User: How does this 82-residue minibinder sit on its target, a phage tail assembly chaperone from Psychrobacter?

Target: MSLRDQIAAFGAKFNVKKLEGVGVDDLYIREISAGDRETFEDMITDNSIGNKVRAFIFVKSVCDKDGKLLFNDEDIEQVAEFKYSLLEKVFNESNKLNGITLGAVDDQDVLKNS

Starting design: MSERAREAFRLLQPVVRDSPDRRRAFNAFILFVIKYDESRDPARVEELLDRLIEAARRGDADEAFRVAKQLARELAEELARQ

The predicted pose of the binder on its target:
């Protein structure tokens, strides 16, 4: 295996997490790709499709136990019509997995003057 | 109101690469921008956004990220209360 192949294999390995208590057994999520992170940030900046960000994260995160995505971009419009509680749960858990949380700041960094 | 939060986001985005601490603050700020309209204290949010934008525009990235952390922390505490 070439060094190029080794790097590609490592870069394609995503952390996978099983979600509990979501009403579906064996629902997993995985890290989003770097390209999908950039698209996510563009959606925030552009303000062009504000309500579809949760569906975007859903299709880029929801996977089987092996990390294989179960939905694709063509599903985004359908997923946007799923139960809000499901989309919100997946969205919050995906952001935690990717380090995107409101509580991601170190307590030692918090200033008292506010 | 969301226009100010997006402006802050655009000002922080180019300088986030400078440290892992800035990346963590920026990640928290991403969620602040998405959840911004859930705040029940818009005057406080506006005050902090003004301070963030002013600091970023004068090149004081450390202060800008400090305020971004504060915005995210205050919203998280507010949402935890309901």
């Amino acid at each position: 295996m070439s060094l190029r192949d080794q790097i590609a294999a490592f870069g394609a390995k995503f952390n996978v997490k099983k979600l509990e208590g979501v009403g579906v057994d064996d629902l997993y999520i995985r890290e989003i790709s770097a390209g999908d992170r950039e698209t996510f940030e563009d959606m925030i900046t552009d303000n062009s499709i504000g309500n579809k960000v949760r569906a975007f994260i859903f299709v880029k995160s929801v996977c089987d136990k092996d990390g294989k995505l179960l939905f694709n971009d063509e599903d985004i419009e359908q997923v946007a019509e799923f139960k809000y509680s499901l989309l919100e749960k997946v969205f919050n858990e995906s952001n935690k997995l990717n380090g995107i949380t409101l509580g991601a700041v170190d307590d030692q960094d918090v200033l008292k003057n506010s | 109101m969301s226009e100010r939060a997006r402006e802050a986001f655009r000002l922080l985005q180019p300088v986030v690469r400078d440290s892992p601490d800035r990346r963590r603050a920026f990640n928290a700020f991403i969620l602040f921008v998405i959840k911004y309209d859930e705040s029940r204290d818009p005057a406080r949010v506006e005050e902090l956004l003004d301070r963030l934008i002013e600091a970023a525009r004068r090149g004081d990235a450390d202060e800008a990220f400090r305020v971004a952390k504060q915005l995210a922390r205050e919203l998280a505490e507010e949402l935890a209360r309901q």

Expert: All structures and binding changes here are computed, not measured. Binder helix 2 lays Ile30, Leu31 and Ile34 across a hydrophobic patch formed by target Phe40, Ile44, Phe91, Ile100 and Leu102. Helix 1 runs past target Glu41 and Thr45, while helix 4 reaches target Leu102, Val105 and Asp109.

User: Binder Ala28 rests on target Leu102, which binder Leu75 grazes. Would Ala28Trp with Leu75Phe be a gain or a loss for binding?

Expert: A predicted loss, with no reliable binding pose. The larger rings may crowd that leucine.

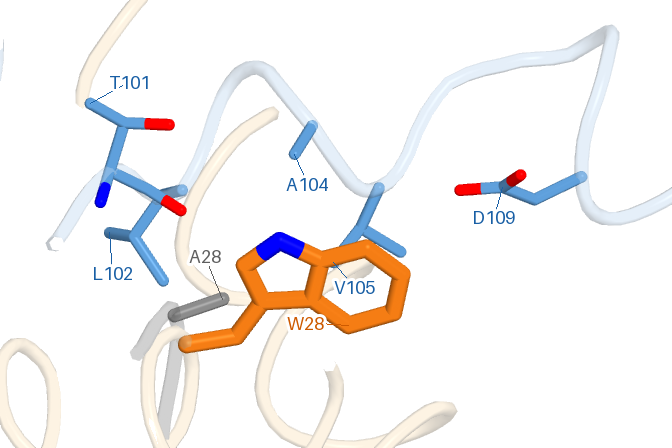
Ala28Trp near target Leu102 and Val105, with the old side chain gray, the new orange and target residues blue. Only one of the repeated predictions is pictured each time, with dashes for its possible hydrogen bonds; a bond that most other predictions lack is treated as absent in the text.

User: Binder Asn27 hydrogen-bonds to target Arg37 and Gly99, Ile30 sits in the patch, and Ala72 and Arg73 skim target Leu102. Could Asn27Trp, Ile30Lys, Ala72Gln and Arg73Gln weaken the interaction?

Expert: Yes, they likely weaken it greatly, and the pose becomes uncertain. Removing asparagine's hydrogen bonds and burying a charge could both contribute.

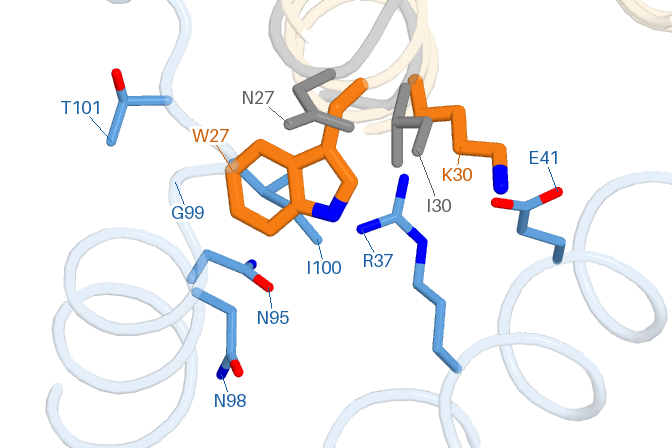
Ile30Lys and Asn27Trp, overlaid on the earlier pose, near target Arg37 and Ile100.

User: Binder Leu31 lies in the patch, Lys35 pairs with target Glu88, and Phe26 and Ala72 make marginal contact. How would Phe26Tyr, Leu31Met, Lys35Trp and Ala72Ile change engagement?

Expert: Predicted engagement weakens sharply, with no dependable pose. Disturbed packing and a lost salt bridge are plausible causes.

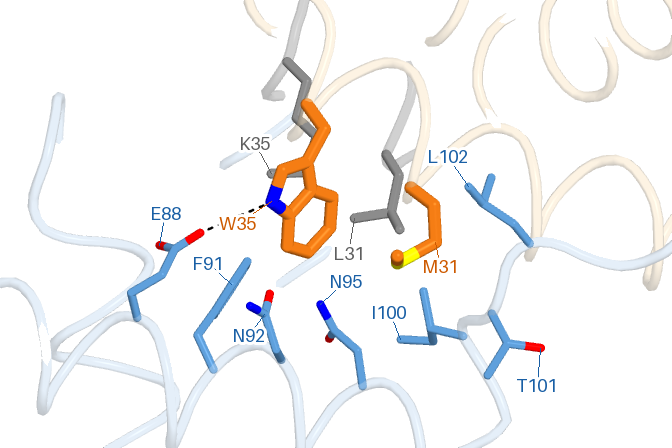
Leu31Met and Lys35Trp near target Glu88 and Phe91.

User: Binder Leu31 contacts target Phe91 and the Ile100 to Leu102 loop, which binder Phe32 brushes. Would Leu31Val with Phe32Gln be a gain or a loss?

Expert: A large predicted loss, without a clear pose. Valine may fall short of the patch, and glutamine removes hydrophobic surface beside it.

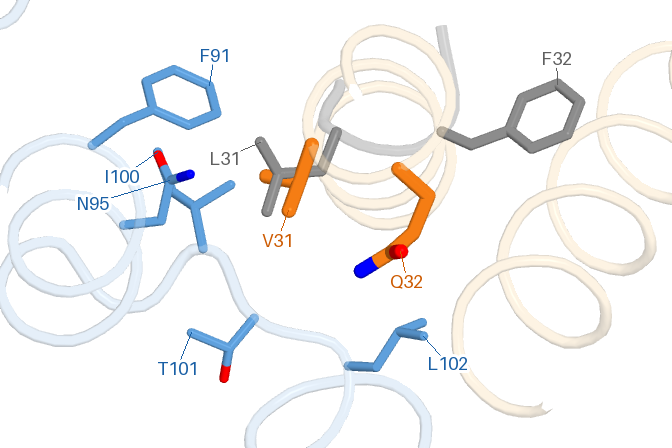
Leu31Val and Phe32Gln near target Phe91 and Leu102.

User: Binder Arg24 grazes target Ala104, Asn27 and Ala28 meet that loop, and Ile34 sits in the patch. Could Arg24Trp, Asn27Ile, Ala28Ile and Ile34Val weaken the interaction?

Expert: Yes, severe weakening is expected. No trustworthy pose emerges, so lost hydrogen bonds and crowding are only possibilities.

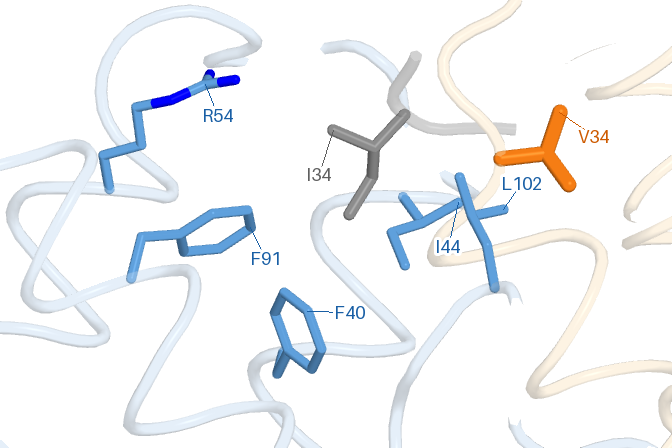
Ile34Val, overlaid on the earlier pose, near target Phe40, Ile44 and Phe91.

User: Binder Arg73 just reaches target Leu102 and Val105. How would Arg73Leu change engagement?

Expert: It leaves predicted engagement about unchanged. The leucine meets target Gly103, apparently exchanging one peripheral contact for another, and is not kept.

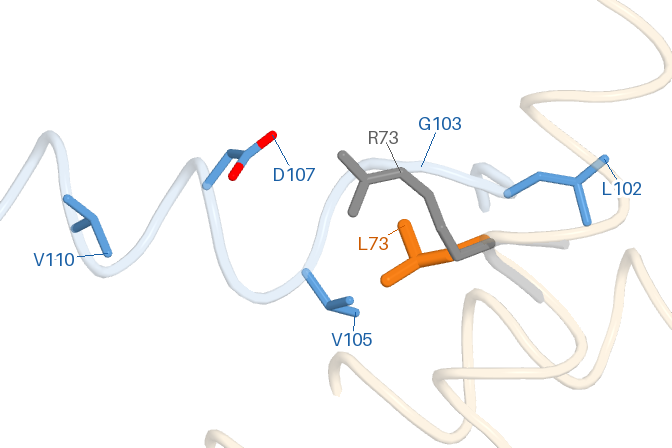
Arg73Leu near target Leu102, Gly103 and Val105.

User: With binder Leu31 nestled between target Phe91 and the loop, would Leu31Arg alone be a gain or a loss?

Expert: A large computed loss, with no credible pose. A charge suits this nonpolar site poorly. Alongside the methionine and valine designs, this suggests leucine's shape may matter too.

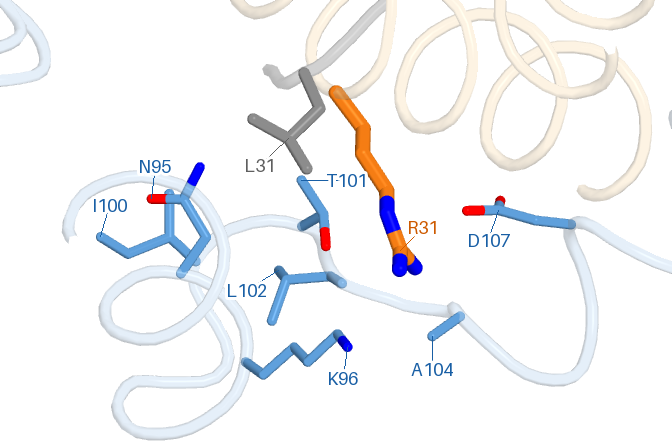
Leu31Arg near target Ile100, Thr101 and Leu102.

User: Binder Ala28 presents just a methyl group to target Leu102. Could Ala28Met alone weaken the interaction?

Expert: Yes, it likely does, leaving the pose in doubt. There may be little room for more than alanine. The starting design is still the running best.

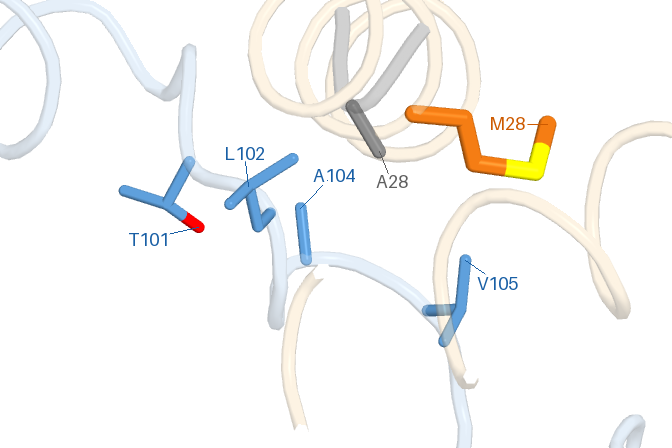
Ala28Met, overlaid on the earlier pose, near target Leu102 and Val105.

User: Binder Gln13, on helix 1, hydrogen-bonds to target Glu41. How would Gln13Arg change engagement?

Expert: It strengthens predicted engagement and joins the running best. Arginine forms salt bridges with target Glu38, Glu41 and Asp42, and hydrogen-bonds to Glu38's backbone. Its long, positive side chain seems well matched to this acidic cluster.

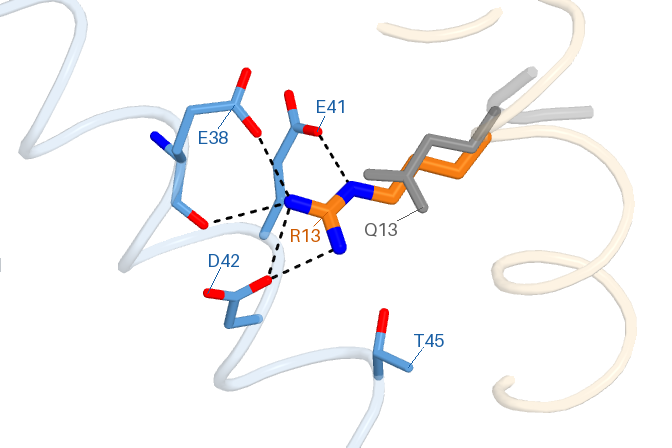
Gln13Arg near target Glu38, Glu41 and Asp42.

User: Binder Phe9 covers target Glu41, Ile44 and Thr45. Binder Arg13 holds the acidic cluster, Ala28 meets target Leu102, and Lys69 pairs with target Asp109. Would Phe9Met, Arg13Tyr, Ala28Ser and Lys69Ala be a gain or a loss?

Expert: A large predicted loss. Serine adds hydrogen bonds to the target loop's backbone, but methionine retains only target Ile44, and the salt bridges from positions 13 and 69 vanish. Those losses probably outweigh the new bonds.

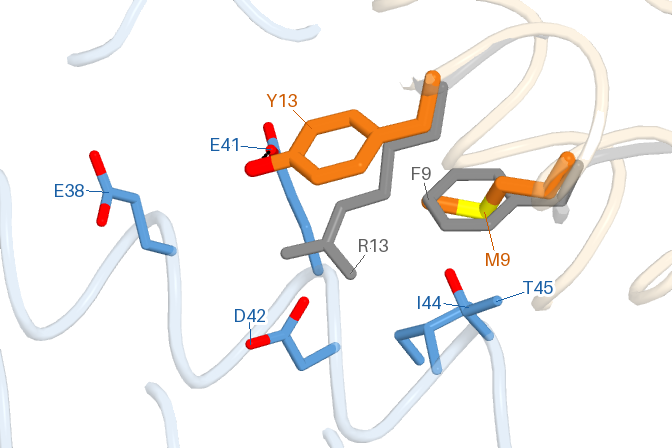
Arg13Tyr and Phe9Met near target Glu41 and Ile44.

User: Binder Ala28 and, more faintly, Phe32 touch target Leu102. Could Ala28Val with Phe32Tyr weaken the interaction?

Expert: Yes, weakening is predicted. Both new residues press on target Leu102, and valine reaches target Val105, but binder Asn27, Ile30 and Leu31 each lose a loop contact. Added bulk may nudge the loop away.

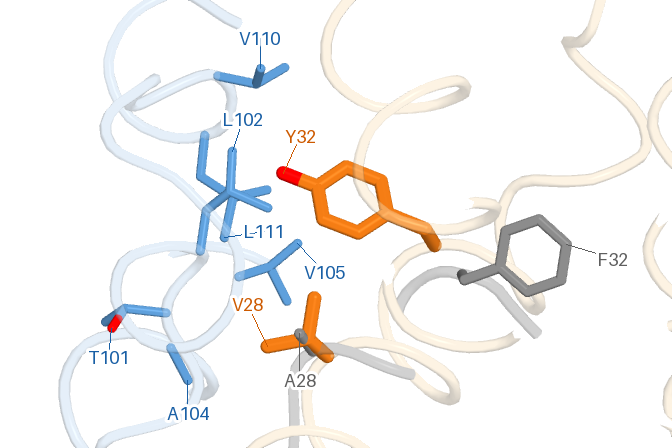
Ala28Val and Phe32Tyr near target Leu102 and Val105.

User: Binder Ile34 contacts target Phe40, Ile44 and Phe91, while binder Val67 has no lasting target contact. How would Ile34Leu with Val67Ile change engagement?

Expert: Modelled engagement stays similar, and neither is kept. The pose shifts, leucine retains only target Phe91, and position 67 stays off the interface. Binder Lys35 loses both its salt bridge and an unfavorable approach to target Arg54, which may offset each other.

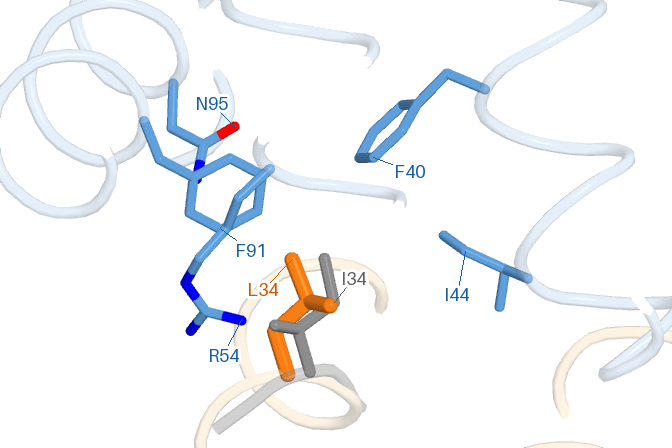
Ile34Leu near target Phe40, Ile44 and Phe91.

User: Binder Ile30 touches target Phe40, Ile44 and Ile100, and binder Lys69 meets target Val105 and Asp109. Would Ile30Tyr with Lys69His be a gain or a loss?

Expert: Neither one, as predicted, so the running best stands. Tyrosine also reaches target Arg37 and Phe91, but histidine gives up the salt bridge and binder Asn27 loses its backbone bond. Extra packing may balance those losses.

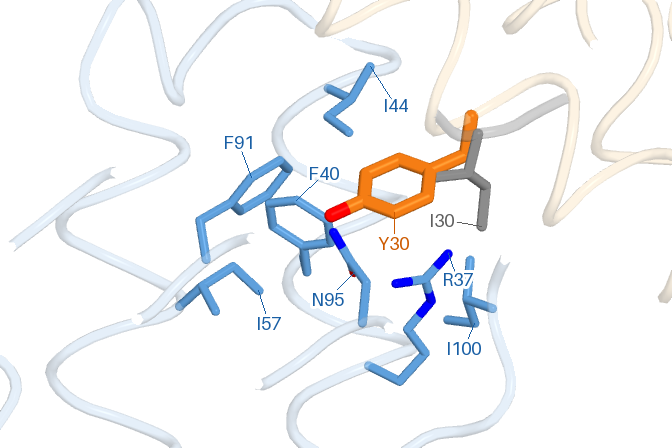
Ile30Tyr near target Arg37, Phe40 and Phe91.

User: Binder Glu38 makes no persistent target contact, and Ala76 rests on target Leu102. Could Glu38Gln with Ala76Met weaken the interaction?

Expert: Unlikely; they are expected to strengthen it, and both carry forward. Methionine may cover target Leu102 more fully, while glutamine, still out of contact, removes a negative charge. Some helix 2 packing is lost, so contacts do not clearly explain the gain.

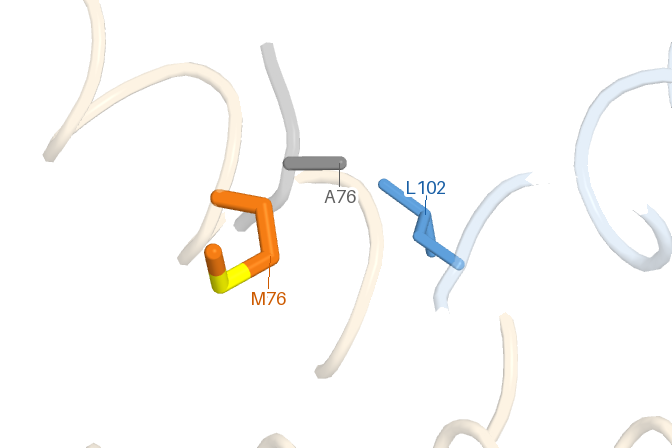
Ala76Met beside target Leu102.

User: Binder Asn27 bonds to target Arg37 and Gly99, and binder Ile34 now contacts only target Phe91. How would Asn27Pro with Ile34Leu change engagement?

Expert: Predicted engagement weakens greatly. In a shifted pose, leucine reaches target Phe40, Ile44 and Phe91, while proline meets target Ile100. Proline cannot replace asparagine's hydrogen bonds and may distort helix 2, making it the likelier cause.

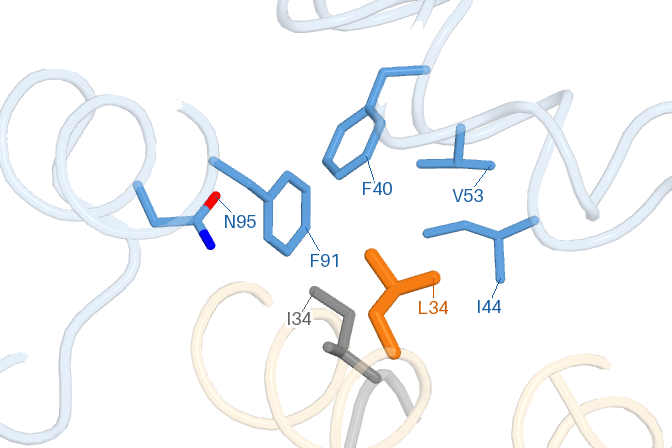
Ile34Leu near target Phe40, Ile44 and Phe91.

User: Binder Pro14 and Arg22 lack stable target contacts, Val33 skims target Ile44 and Ile49, and binder Ile34 meets target Phe91. Would Pro14Glu, Arg22Met, Val33Ala and Ile34Leu be a gain or a loss?

Expert: A predicted gain, and all enter the running best. Leucine spans target Phe40, Ile44 and Phe91, with alanine grazing Ile44. Binder Met1 and Arg6 gain hydrogen bonds, though Arg10 loses its own. Removing proline may steady helix 1, and alanine may make room for leucine, but no mutation is isolated.

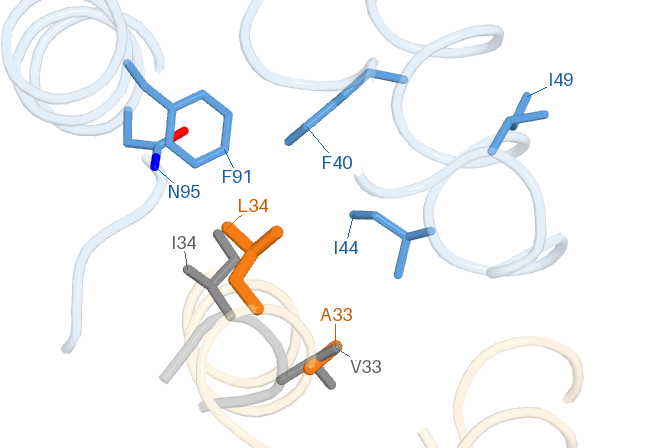
Ile34Leu and Val33Ala near target Phe40, Ile44 and Phe91.

User: Binder Phe9 and Arg13 meet target Glu41 and its neighbors, Ile30 sits in the patch, and Arg73 brushes the loop. Could Phe9Leu, Arg13Tyr, Ile30Met and Arg73Ser weaken the interaction?

Expert: Yes, they likely weaken it drastically, with no convincing pose. Tyrosine cannot supply arginine's salt bridges, and altered packing may add to the cost.

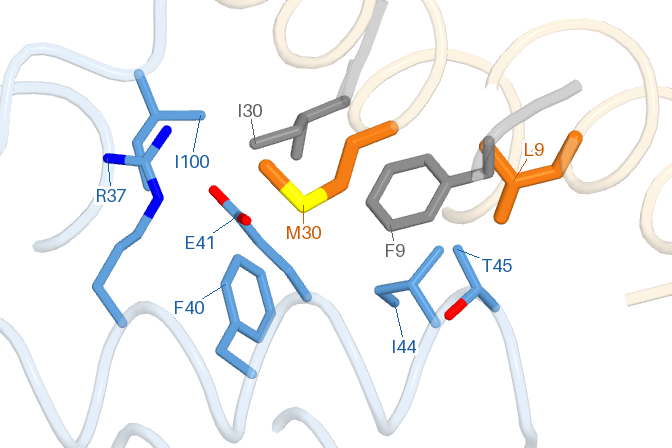
Ile30Met and Phe9Leu near target Phe40, Glu41 and Ile44.

User: Binder Asp62, on helix 4, has no regular target contact. How would Asp62Glu change engagement?

Expert: It leaves computed engagement essentially unchanged and is not kept. Glutamate preserves the charge and also stays clear of the target.

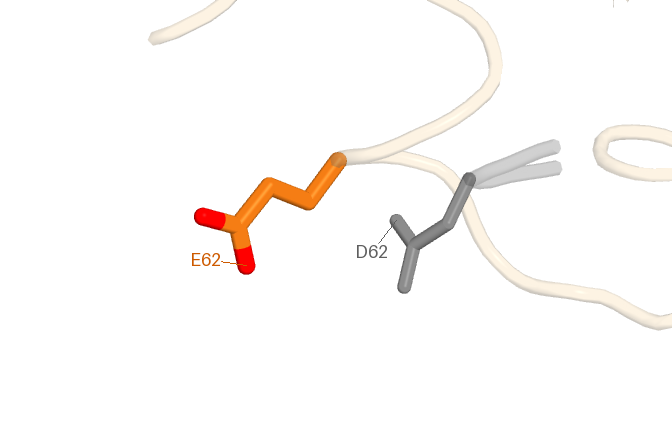
Asp62Glu, with no target residue close enough to show.

User: Which design is best overall?

Expert: The one carrying Gln13Arg, Pro14Glu, Arg22Met, Val33Ala, Ile34Leu, Glu38Gln and Ala76Met. It is predicted to be far better than the start, with a confidently modelled interface.

Final design: MSERAREAFRLLREVVRDSPDMRRAFNAFILFALKYDQSRDPARVEELLDRLIEAARRGDADEAFRVAKQLARELMEELARQ

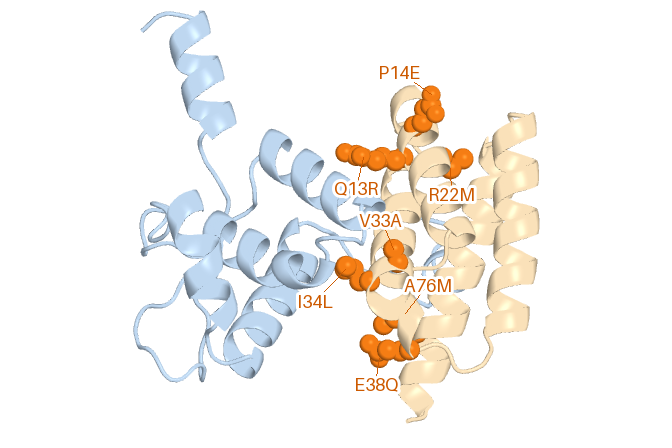
The final complex, with the target pale blue, the binder pale orange and side chains that differ from the start as orange spheres.

User: What does this target want from a binder?

Expert: The predictions favor arginine at binder position 13, facing target Glu38, Glu41 and Asp42, the only gain traced to a single mutation. They also favor binder Phe9 beside it, Asn27 bonding to target Arg37 and Gly99's backbone, and hydrophobic residues at binder positions 30, 31 and 34. Leucine looks best at 31, whereas its value at 34 may depend on accompanying mutations. Target Leu102 appears to suit a small alanine at binder position 28 and accepts methionine at 76.

They disfavor charge in the hydrophobic patch, bulk at 28, and combinations that replace binder Arg13 or Asn27.